A tyrosine sits on a helix of this bacterial nuclease, ringed by the light-chain loops of a designed antibody Fv, while the heavy chain covers the neighboring surface. Every structure and effect described here comes from computation, so each is a prediction that no experiment has checked.

Target sequence: MDGDTFWLNGVKIRIADIDTPEISEPRCDYEYQLGMRATYRLVELLNDGPFELTTIGSRDEDQYGRKLRVVTRGGRSLGDQLVSEGLARTWTGRREPWC

Starting antibody: VH: EVQLVESGGGLVQPGGSLRLSCAASGFTLSDYIMNWVRQAPGKGLEWVGEIIGNDYIITTHYAESVKGRFTISRDDSKNSLYLQMNSLKTEDTAVYYCARGIVVKLSGGRKAWALDPWGQGTTVTVSS VL: DIVMTQTPLSLSVTPGQPASISCKSSQSLLLLDDHTFLNWVLQKPGQSPQRLIYEVSNRASGVPDRFSGSGSGTDFTLKISRVEAEDVGVYYCMQVLTLITFGQGTKLEIK

Here is the predicted structure of the unmutated complex.
């Protein structure tokens, strides 16, 4: 689990509309620090109440077998919440550097 | 040698403004999450806020006690951190420290998050 | 905000005797069943705060092995097995999980 990935009922979910800093293989200490902050915040948001998973476009999985989903609550993206807090970036189709 | 040196403290009236500086040496300030922490006379430590980010995204967070009145910024060309304090109150009287967020490598490949180093502090007195 | 509560707030110890400081957090500091975001800092008289213990139990460089930390989740303890004169100061627990907060501090004095 990290800032843009979590487990639900044994299925690994990739939050499809955002990217967060890496915690496993960060390129710098800053990326690690921010990634841990993003992970904590995602845990809080997921635990705050029920949420919905929706697909974006026609793809169900990425090349790593993770389910691609947008996570919403009351029609609002939780990924966008992380972006507004500076803990994530809107996904552009590629990973942008954090350092 | 890694150092942080605060400056800009002084005496100011309630409702006034003051800008603190924190000069960093021995490291690149924008590579770290930087923090302000204060200590009122005879009291404990209170976190004031942080600045996170680089050329792509810069974000600040503040303690509720100062939100809307204080602004953290930095000038990467001068390797310096700033705290702009507006609408000052007597309860803002404190020694103000800047501190660097770091990742410490522990045994077994573990990592920990900490504040190190801390500056020597600069004193702000808000009094009529 | 995560509230950090220290006990006692003041401690007077005969040199050579042990000391123990308790710190409790208003919510768990454990993330991913692996990382616990609890540190200890020491502020000696007239000085800036300095690192003491990282992640519950890991001594910072130069910290004597008479200092030890323990605990989990919400309950943490700092122990000094044999207090020395140089140990005087104010000890703070701090959470570094989100929006850093400190305990009230425990003032350690020699009697």
């Amino acid at each position: 689990m990290d800032g843009d990935t979590f487990w639900l009922n044994g299925v690994k979910i990739r939050i499809a509309d955002i990217d967060t800093p890496e915690i496993s293989e960060p390129r710098c200490d800053y990326e690690y620090q921010l990634g841990m902050r993003a992970t904590y915040r995602l845990v809080e948001l997921l635990n705050d109440g029920p949420f919905e998973l929706t697909t974006i476009g026609s793809r169900d999985e990425d090349q790593y077998g993770r389910k691609l989903r947008v996570v919403t609550r009351g029609g609002r993206s939780l990924g966008d919440q992380l972006v507004s807090e500076g803990l994530a970036r809107t996904w552009t189709g590629r990973r942008e550097p954090w350092c | 040698e890694v150092q942080l040196v605060e400056s800009g403290g002084g005496l100011v009236q309630p409702g006034g403004s003051l800008r603190l500086s924190c000069a960093a040496s021995g490291f690149t300030l924008s590579d770290y999450i930087m923090n302000w922490v204060r200590q009122a006379p005879g009291k404990g430590l209170e976190w004031v806020g942080e600045i996170i980010g680089n050329d792509y995204i810069i974000t600040t967070h503040y303690a509720e006690s100062v939100k809307g009145r204080f602004t953290i910024s930095r000038d990467d060309s001068k390797n310096s951190l700033y705290l702009q304090m507006n609408s000052l109150k007597t309860e803002d009287t404190a020694v103000y420290y800047c501190a660097r967020g770091i990742v410490v490598k522990l045994s077994g490949g573990r990592k920990a998050w900490a504040l190190d180093p801390w500056g020597q502090g600069t004193t702000v007195t808000v009094s009529s | 905000d995560i509230v950090m509560t220290q006990t006692p707030l003041s401690l007077s110890v005969t040199p050579g005797q042990p000391a123990s400081i308790s710190c409790k957090s208003s919510q768990s500091l454990l993330l991913l069943d692996d990382h616990t975001f609890l540190n200890w800092v020491l502020q000696k008289p007239g000085q800036s705060p300095q690192r003491l213990i990282y992640e519950v139990s890991n001594r910072a460089s130069g910290v004597p092995d008479r200092f030890s930390g323990s605990g989990s989740g919400t309950d943490f303890t700092l122990k000094i097995s044999r207090v020395e004169a140089e140990d005087v100061g104010v000890y703070y627990c701090m959470q570094v999980l989100t929006l850093i907060t400190f305990g009230q501090g425990t003032k350690l004095e020699i009697k």

Residues are numbered sequentially along each chain, rather than by an antibody convention.

## Light-chain 37

Is the antibody predicted to bind worse with isoleucine in place of light-chain Phe37? Yes, it is. The phenylalanine rests against target Met36, and the mutant has no reliable bound structure. A flat ring may suit methionine better than a branched side chain does.

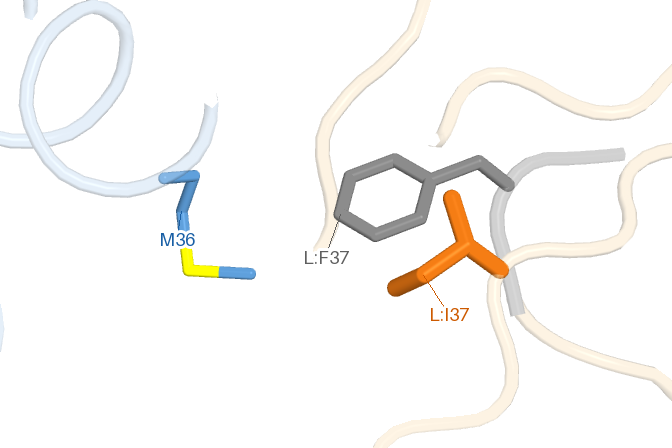
Isoleucine (orange) in place of light-chain Phe37 (gray), with target Met36 in blue. Here and below, any dashes link polar atoms that lie close in one sampled model; a bond that most other predictions lack is treated as absent in the text.

## Heavy-chain 31 and 103, light-chain 31

Gain, loss or no change from asparagine in place of heavy-chain Asp31, threonine in place of heavy-chain Val103 and glycine in place of light-chain Leu31? A predicted loss. Val103 lies against target Asp29, Tyr32 and Gln33, and Leu31 against target Thr39 and Tyr40, while Asp31 only grazes target Tyr30. The mutant cannot be placed with confidence. Reduced nonpolar contact is a plausible cause, though no single mutation can be blamed.

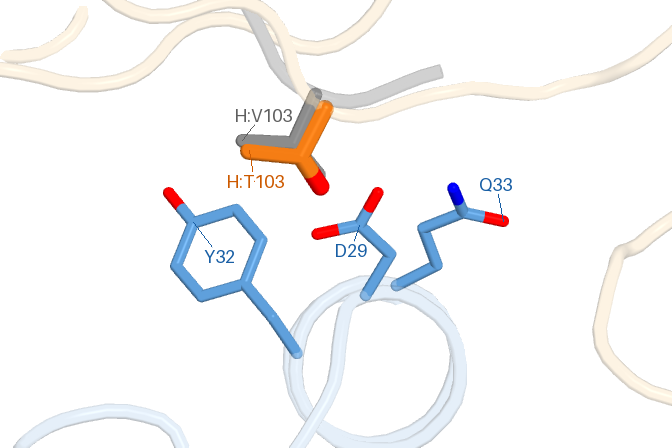
Threonine in place of heavy-chain Val103, with target Asp29, Tyr32 and Gln33.

## Heavy-chain 33, light-chain 35 and 99

What happens to binding with tyrosine in place of heavy-chain Ile33, isoleucine in place of light-chain His35 and alanine in place of light-chain Leu99? It is expected to fall. Ile33 meets target Tyr30, His35 meets target Met36, and Leu99 brushes target Arg37. The mutant's position is too uncertain to show which change matters.

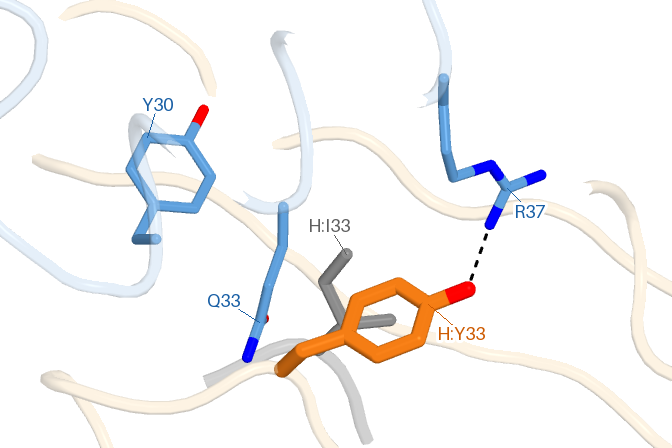
Tyrosine in place of heavy-chain Ile33, with target Tyr30, Gln33 and Arg37.

## Heavy-chain 113, light-chain 32 and 97

Is modelled binding weaker with glutamine in place of both heavy-chain Trp113 and light-chain Leu32, plus serine in place of light-chain Leu97? Yes, it is. Trp113 covers target Gln33, Leu32 target Met1 and Thr39, and Leu97 target Tyr40. No dependable complex emerges, perhaps because polar replacements gain less from being buried.

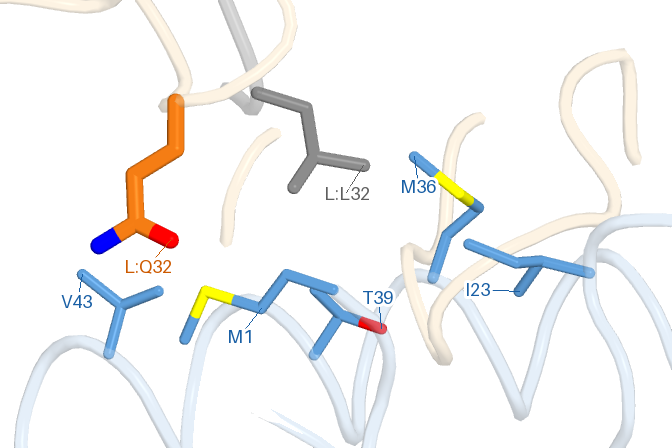
Glutamine in place of light-chain Leu32, overlaid on the earlier pose, with target Met1, Met36 and Thr39.

## Heavy-chain 52, 102 and 111

Gain, loss or no change from histidine in place of Ile52, valine in place of Ile102 and arginine in place of Lys111, all in the heavy chain? A predicted gain, and all three carry forward.

His52 keeps isoleucine's contacts with target Tyr30 and Leu34, and its polar ring adds a hydrogen bond to that tyrosine. Arg111 stays on target Tyr32 and also reaches target Pro26. Position 102 remains marginal, skimming target Asp29 instead of Gln33. Nearby, heavy-chain Tyr32 and the backbone of heavy-chain Val103 engage target Asp29, while heavy-chain Gly53 loses its backbone hydrogen bond to target Tyr30. This mutant alone cannot divide the credit.

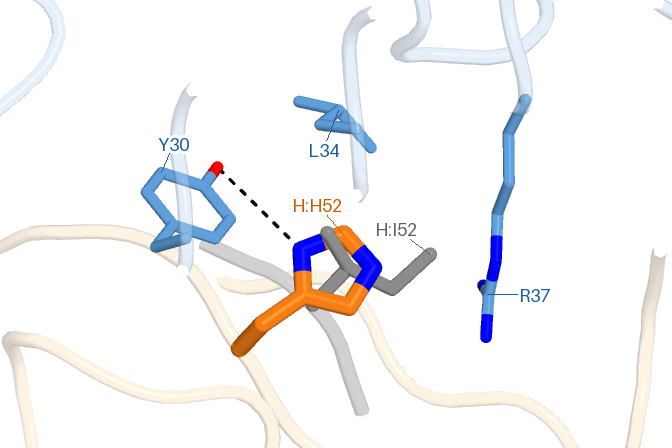
Histidine in place of heavy-chain Ile52, with target Tyr30, Leu34 and Arg37.

## Light-chain 98

What does tryptophan in place of light-chain Thr98 do to binding? It is predicted to rise, making this the best design so far. Threonine touches only target Tyr40, whereas tryptophan spreads across target Arg37, Tyr40, Arg41 and Leu87. Its broad ring probably suits the nonpolar stems of the arginines as well as the tyrosine and leucine. Light-chain Leu32 also picks up target Met36.

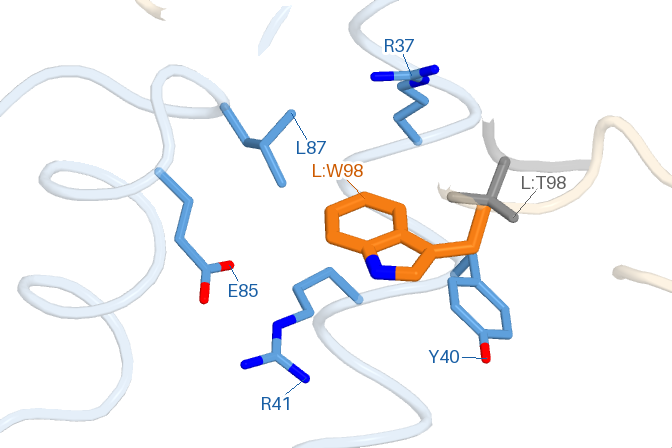
Tryptophan in place of light-chain Thr98, with target Arg37, Tyr40, Arg41 and Leu87.

## Heavy-chain 54

Is isoleucine in place of heavy-chain Asn54 worse than the best design so far? Yes, computed binding drops. The asparagine has no steady partner here, and isoleucine only brushes target Arg89 and Trp98. Heavy-chain His61 loses its hydrogen bond to the backbone of target Glu85, so the cost may be indirect.

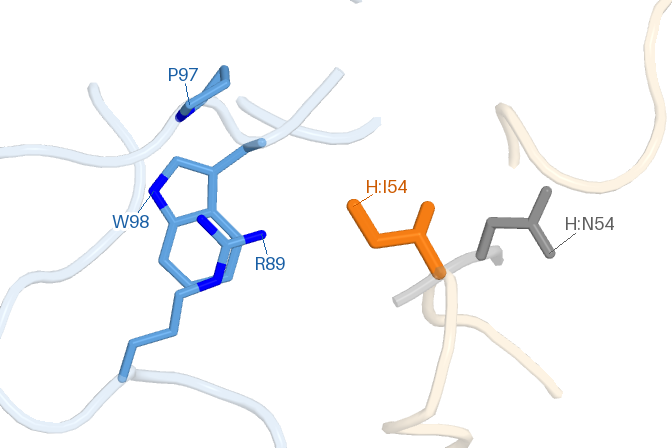
Isoleucine in place of heavy-chain Asn54, with target Arg89, Pro97 and Trp98.

## Heavy-chain 53

Gain, loss or no change from serine in place of heavy-chain Gly53? A large predicted loss. In the best design so far, the glycine backbone again hydrogen-bonds to target Tyr30, which serine hardly reaches. The loop may need a shape or a close approach that glycine allows.

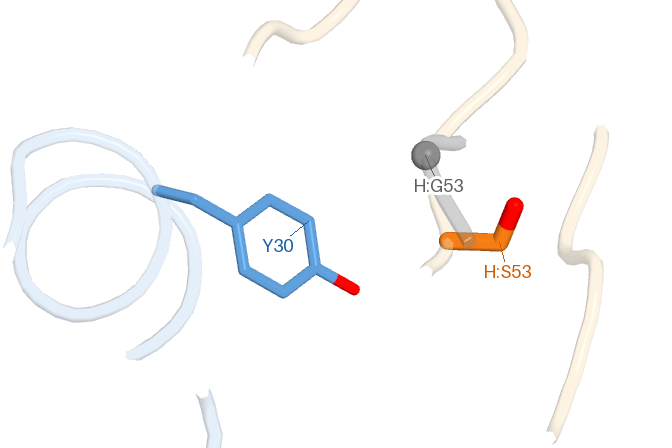
Serine in place of heavy-chain Gly53, with target Tyr30.

## Heavy-chain 32

What happens to binding with tryptophan in place of heavy-chain Tyr32? It is expected to stay about level, so tyrosine remains. A glancing touch on target Tyr30 gives way to packing against target Asp29, a new contact with no evident benefit.

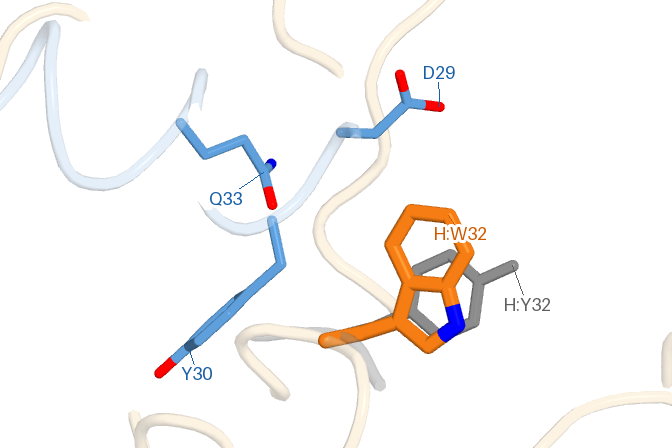
Tryptophan in place of heavy-chain Tyr32, with target Asp29 and Tyr30.

## Light-chain 31

Is histidine in place of light-chain Leu31 expected to make a poorer binder? Yes, according to the prediction. Histidine keeps leucine's contacts with target Thr39 and Tyr40 and adds hydrogen bonding to the target backbone at Met36 and Tyr40, but light-chain Leu32 loses target Met1. The new bonds may not repay that loss and the cost of burying a polar ring.

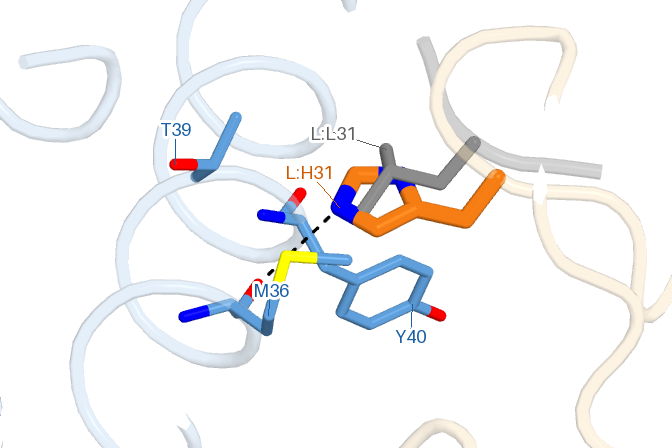
Histidine in place of light-chain Leu31, with target Met36, Thr39 and Tyr40.

## Heavy-chain 55 and 56, light-chain 32

Gain, loss or no change from glutamate in place of heavy-chain Asp55, asparagine in place of heavy-chain Tyr56 and alanine in place of light-chain Leu32? A steep predicted loss. Asp55 forms a salt bridge with target Arg89, Tyr56 grazes target Glu96, and Leu32 nestles against target Met1, Met36 and Thr39. None of the replacements holds a lasting contact, even glutamate with its unchanged charge, and their separate costs are unknown.

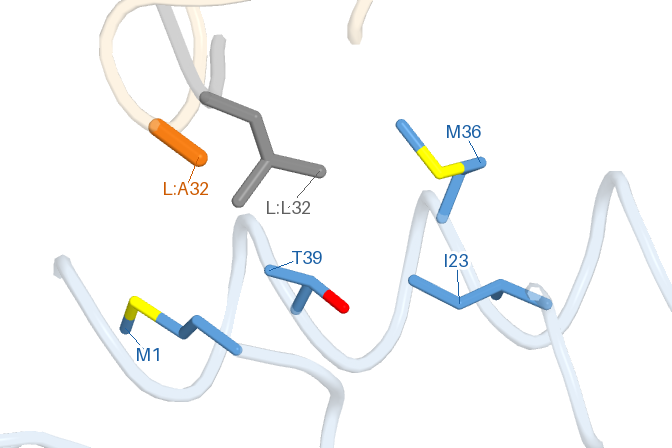
Alanine in place of light-chain Leu32, with target Met1, Met36 and Thr39.

## Heavy-chain 103, light-chain 31 and 99

How does binding respond to isoleucine in place of heavy-chain Val103, asparagine in place of light-chain Leu31 and phenylalanine in place of light-chain Leu99? It is predicted to fall sharply. Val103 sits against target Asp29, Leu31 covers target Thr39 and Tyr40, and Leu99 just reaches target Arg37. With no trustworthy structure for the mutant, crowding and lost nonpolar contact both remain possible.

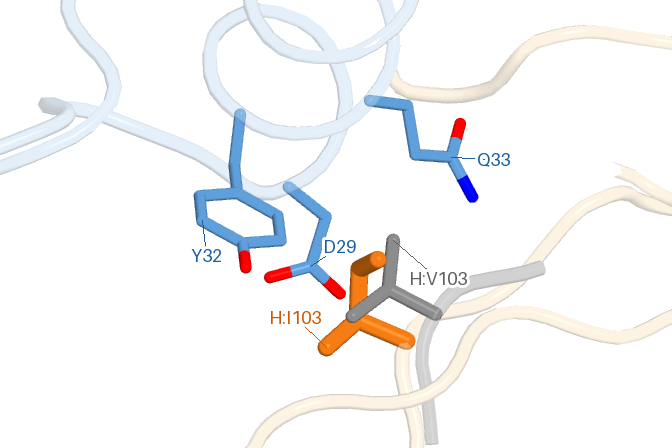
Isoleucine in place of heavy-chain Val103, with target Asp29, Tyr32 and Gln33.

## Heavy-chain 113

Is computed binding worse with isoleucine in place of heavy-chain Trp113? No, it is predicted to improve, and the mutation is kept. Both side chains lie against target Gln33, but heavy-chain Ile33 now also meets target Arg37. The smaller residue may let the surrounding interface settle more closely.

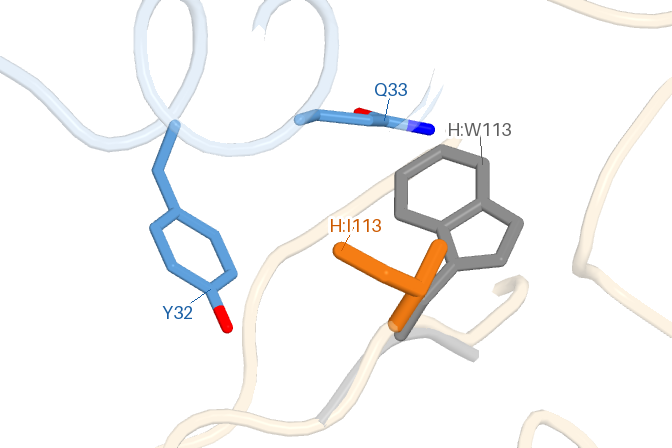
Isoleucine in place of heavy-chain Trp113, with target Tyr32 and Gln33.

## Heavy-chain 103

Gain, loss or no change from alanine in place of heavy-chain Val103? A large computed loss. Valine fits against target Asp29 and Tyr32, and trimming it leaves no convincing complex. The spot seems to favor valine's size and nonpolar character, consistent with the threonine and isoleucine mutants, although those carry other changes.

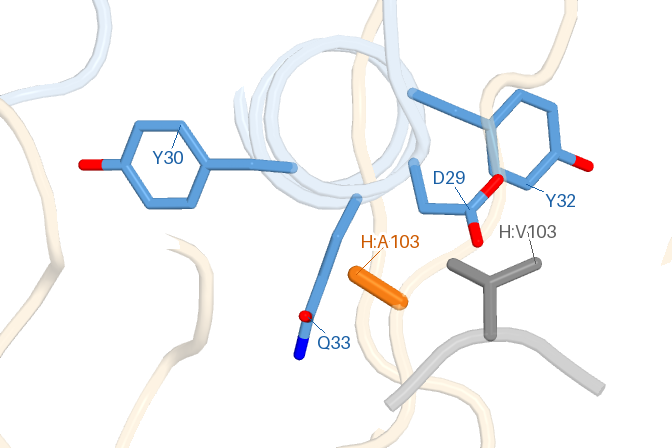
Alanine in place of heavy-chain Val103, overlaid on the earlier pose, with target Asp29 and Tyr32.

## Heavy-chain 52

What happens with isoleucine in place of heavy-chain His52, restoring the starting residue? Predicted binding drops steeply. Histidine by now rests on target Gly86, whereas isoleucine sits on target Leu34. Heavy-chain Gly101 and Val103 gain contact with target Gln33, but heavy-chain Ile33 loses target Gln33 and Arg37, and heavy-chain Asp55 loses its salt bridge to target Arg89. Histidine therefore matters on its own in this design, perhaps by positioning its neighbors.

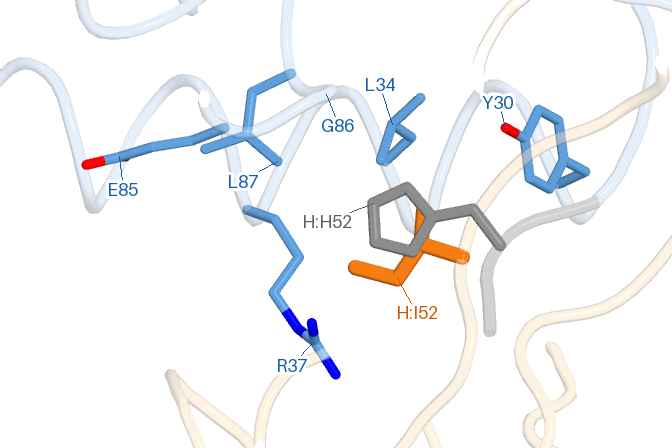
Isoleucine in place of heavy-chain His52, with target Leu34, Arg37 and Gly86.

## Heavy-chain 54, light-chain 32 and 97

Is the antibody predicted to bind worse with glutamate in place of heavy-chain Asn54, aspartate in place of light-chain Leu32 and phenylalanine in place of light-chain Leu97? Yes, by a wide margin. Glu54 loses asparagine's faint touch on target Tyr30. Asp32 only skims target Met1 and Thr39 and gives up Met36, plausibly because charge suits that greasy patch poorly. Phe97 keeps target Tyr40 and adds a backbone hydrogen bond to target Arg37. The antibody also shifts, separating heavy-chain His52, Gly53 and Asp55 from their partners, so the blame cannot be assigned.

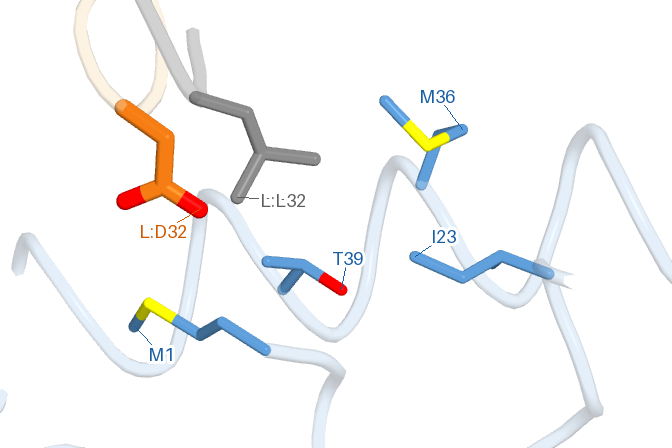
Aspartate in place of light-chain Leu32, with target Met1, Met36 and Thr39.

## What the target wants

The best design overall carries heavy-chain His52, Val102, Arg111 and Ile113 with light-chain Trp98. It is predicted to bind far better than the start, through a confidently modelled interface.

Final sequence: VH: EVQLVESGGGLVQPGGSLRLSCAASGFTLSDYIMNWVRQAPGKGLEWVGEIHGNDYIITTHYAESVKGRFTISRDDSKNSLYLQMNSLKTEDTAVYYCARGVVVKLSGGRRAIALDPWGQGTTVTVSS VL: DIVMTQTPLSLSVTPGQPASISCKSSQSLLLLDDHTFLNWVLQKPGQSPQRLIYEVSNRASGVPDRFSGSGSGTDFTLKISRVEAEDVGVYYCMQVLWLITFGQGTKLEIK

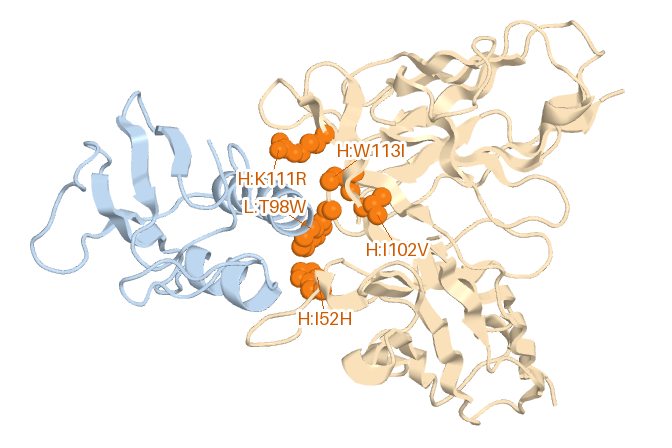
The final complex, with the target pale blue, the antibody pale orange and side chains that differ from the start as orange spheres.

On the light chain, the predictions favor nonpolar and aromatic cover: Trp98 across target Arg37, Tyr40, Arg41 and Leu87, leucines at 31, 32 and 97 along the patch formed by target Met1, Met36, Thr39 and Tyr40, and Phe37 against target Met36.

On the heavy chain, they favor a close fit and well-placed charges. That means histidine at 52, glycine at 53 beside target Tyr30, valine at 103 against target Asp29 and Tyr32, and isoleucines at 33 and 113 around target Gln33. Acidic heavy-chain Glu50 and Asp55 pair with target Arg37 and Arg89, though neither is tested alone.

The predictions discourage adding a side chain at heavy-chain 53, shrinking heavy-chain 103, putting isoleucine at heavy-chain 52 or 54, and trading the light-chain leucines near the target's methionines for small, polar or charged residues.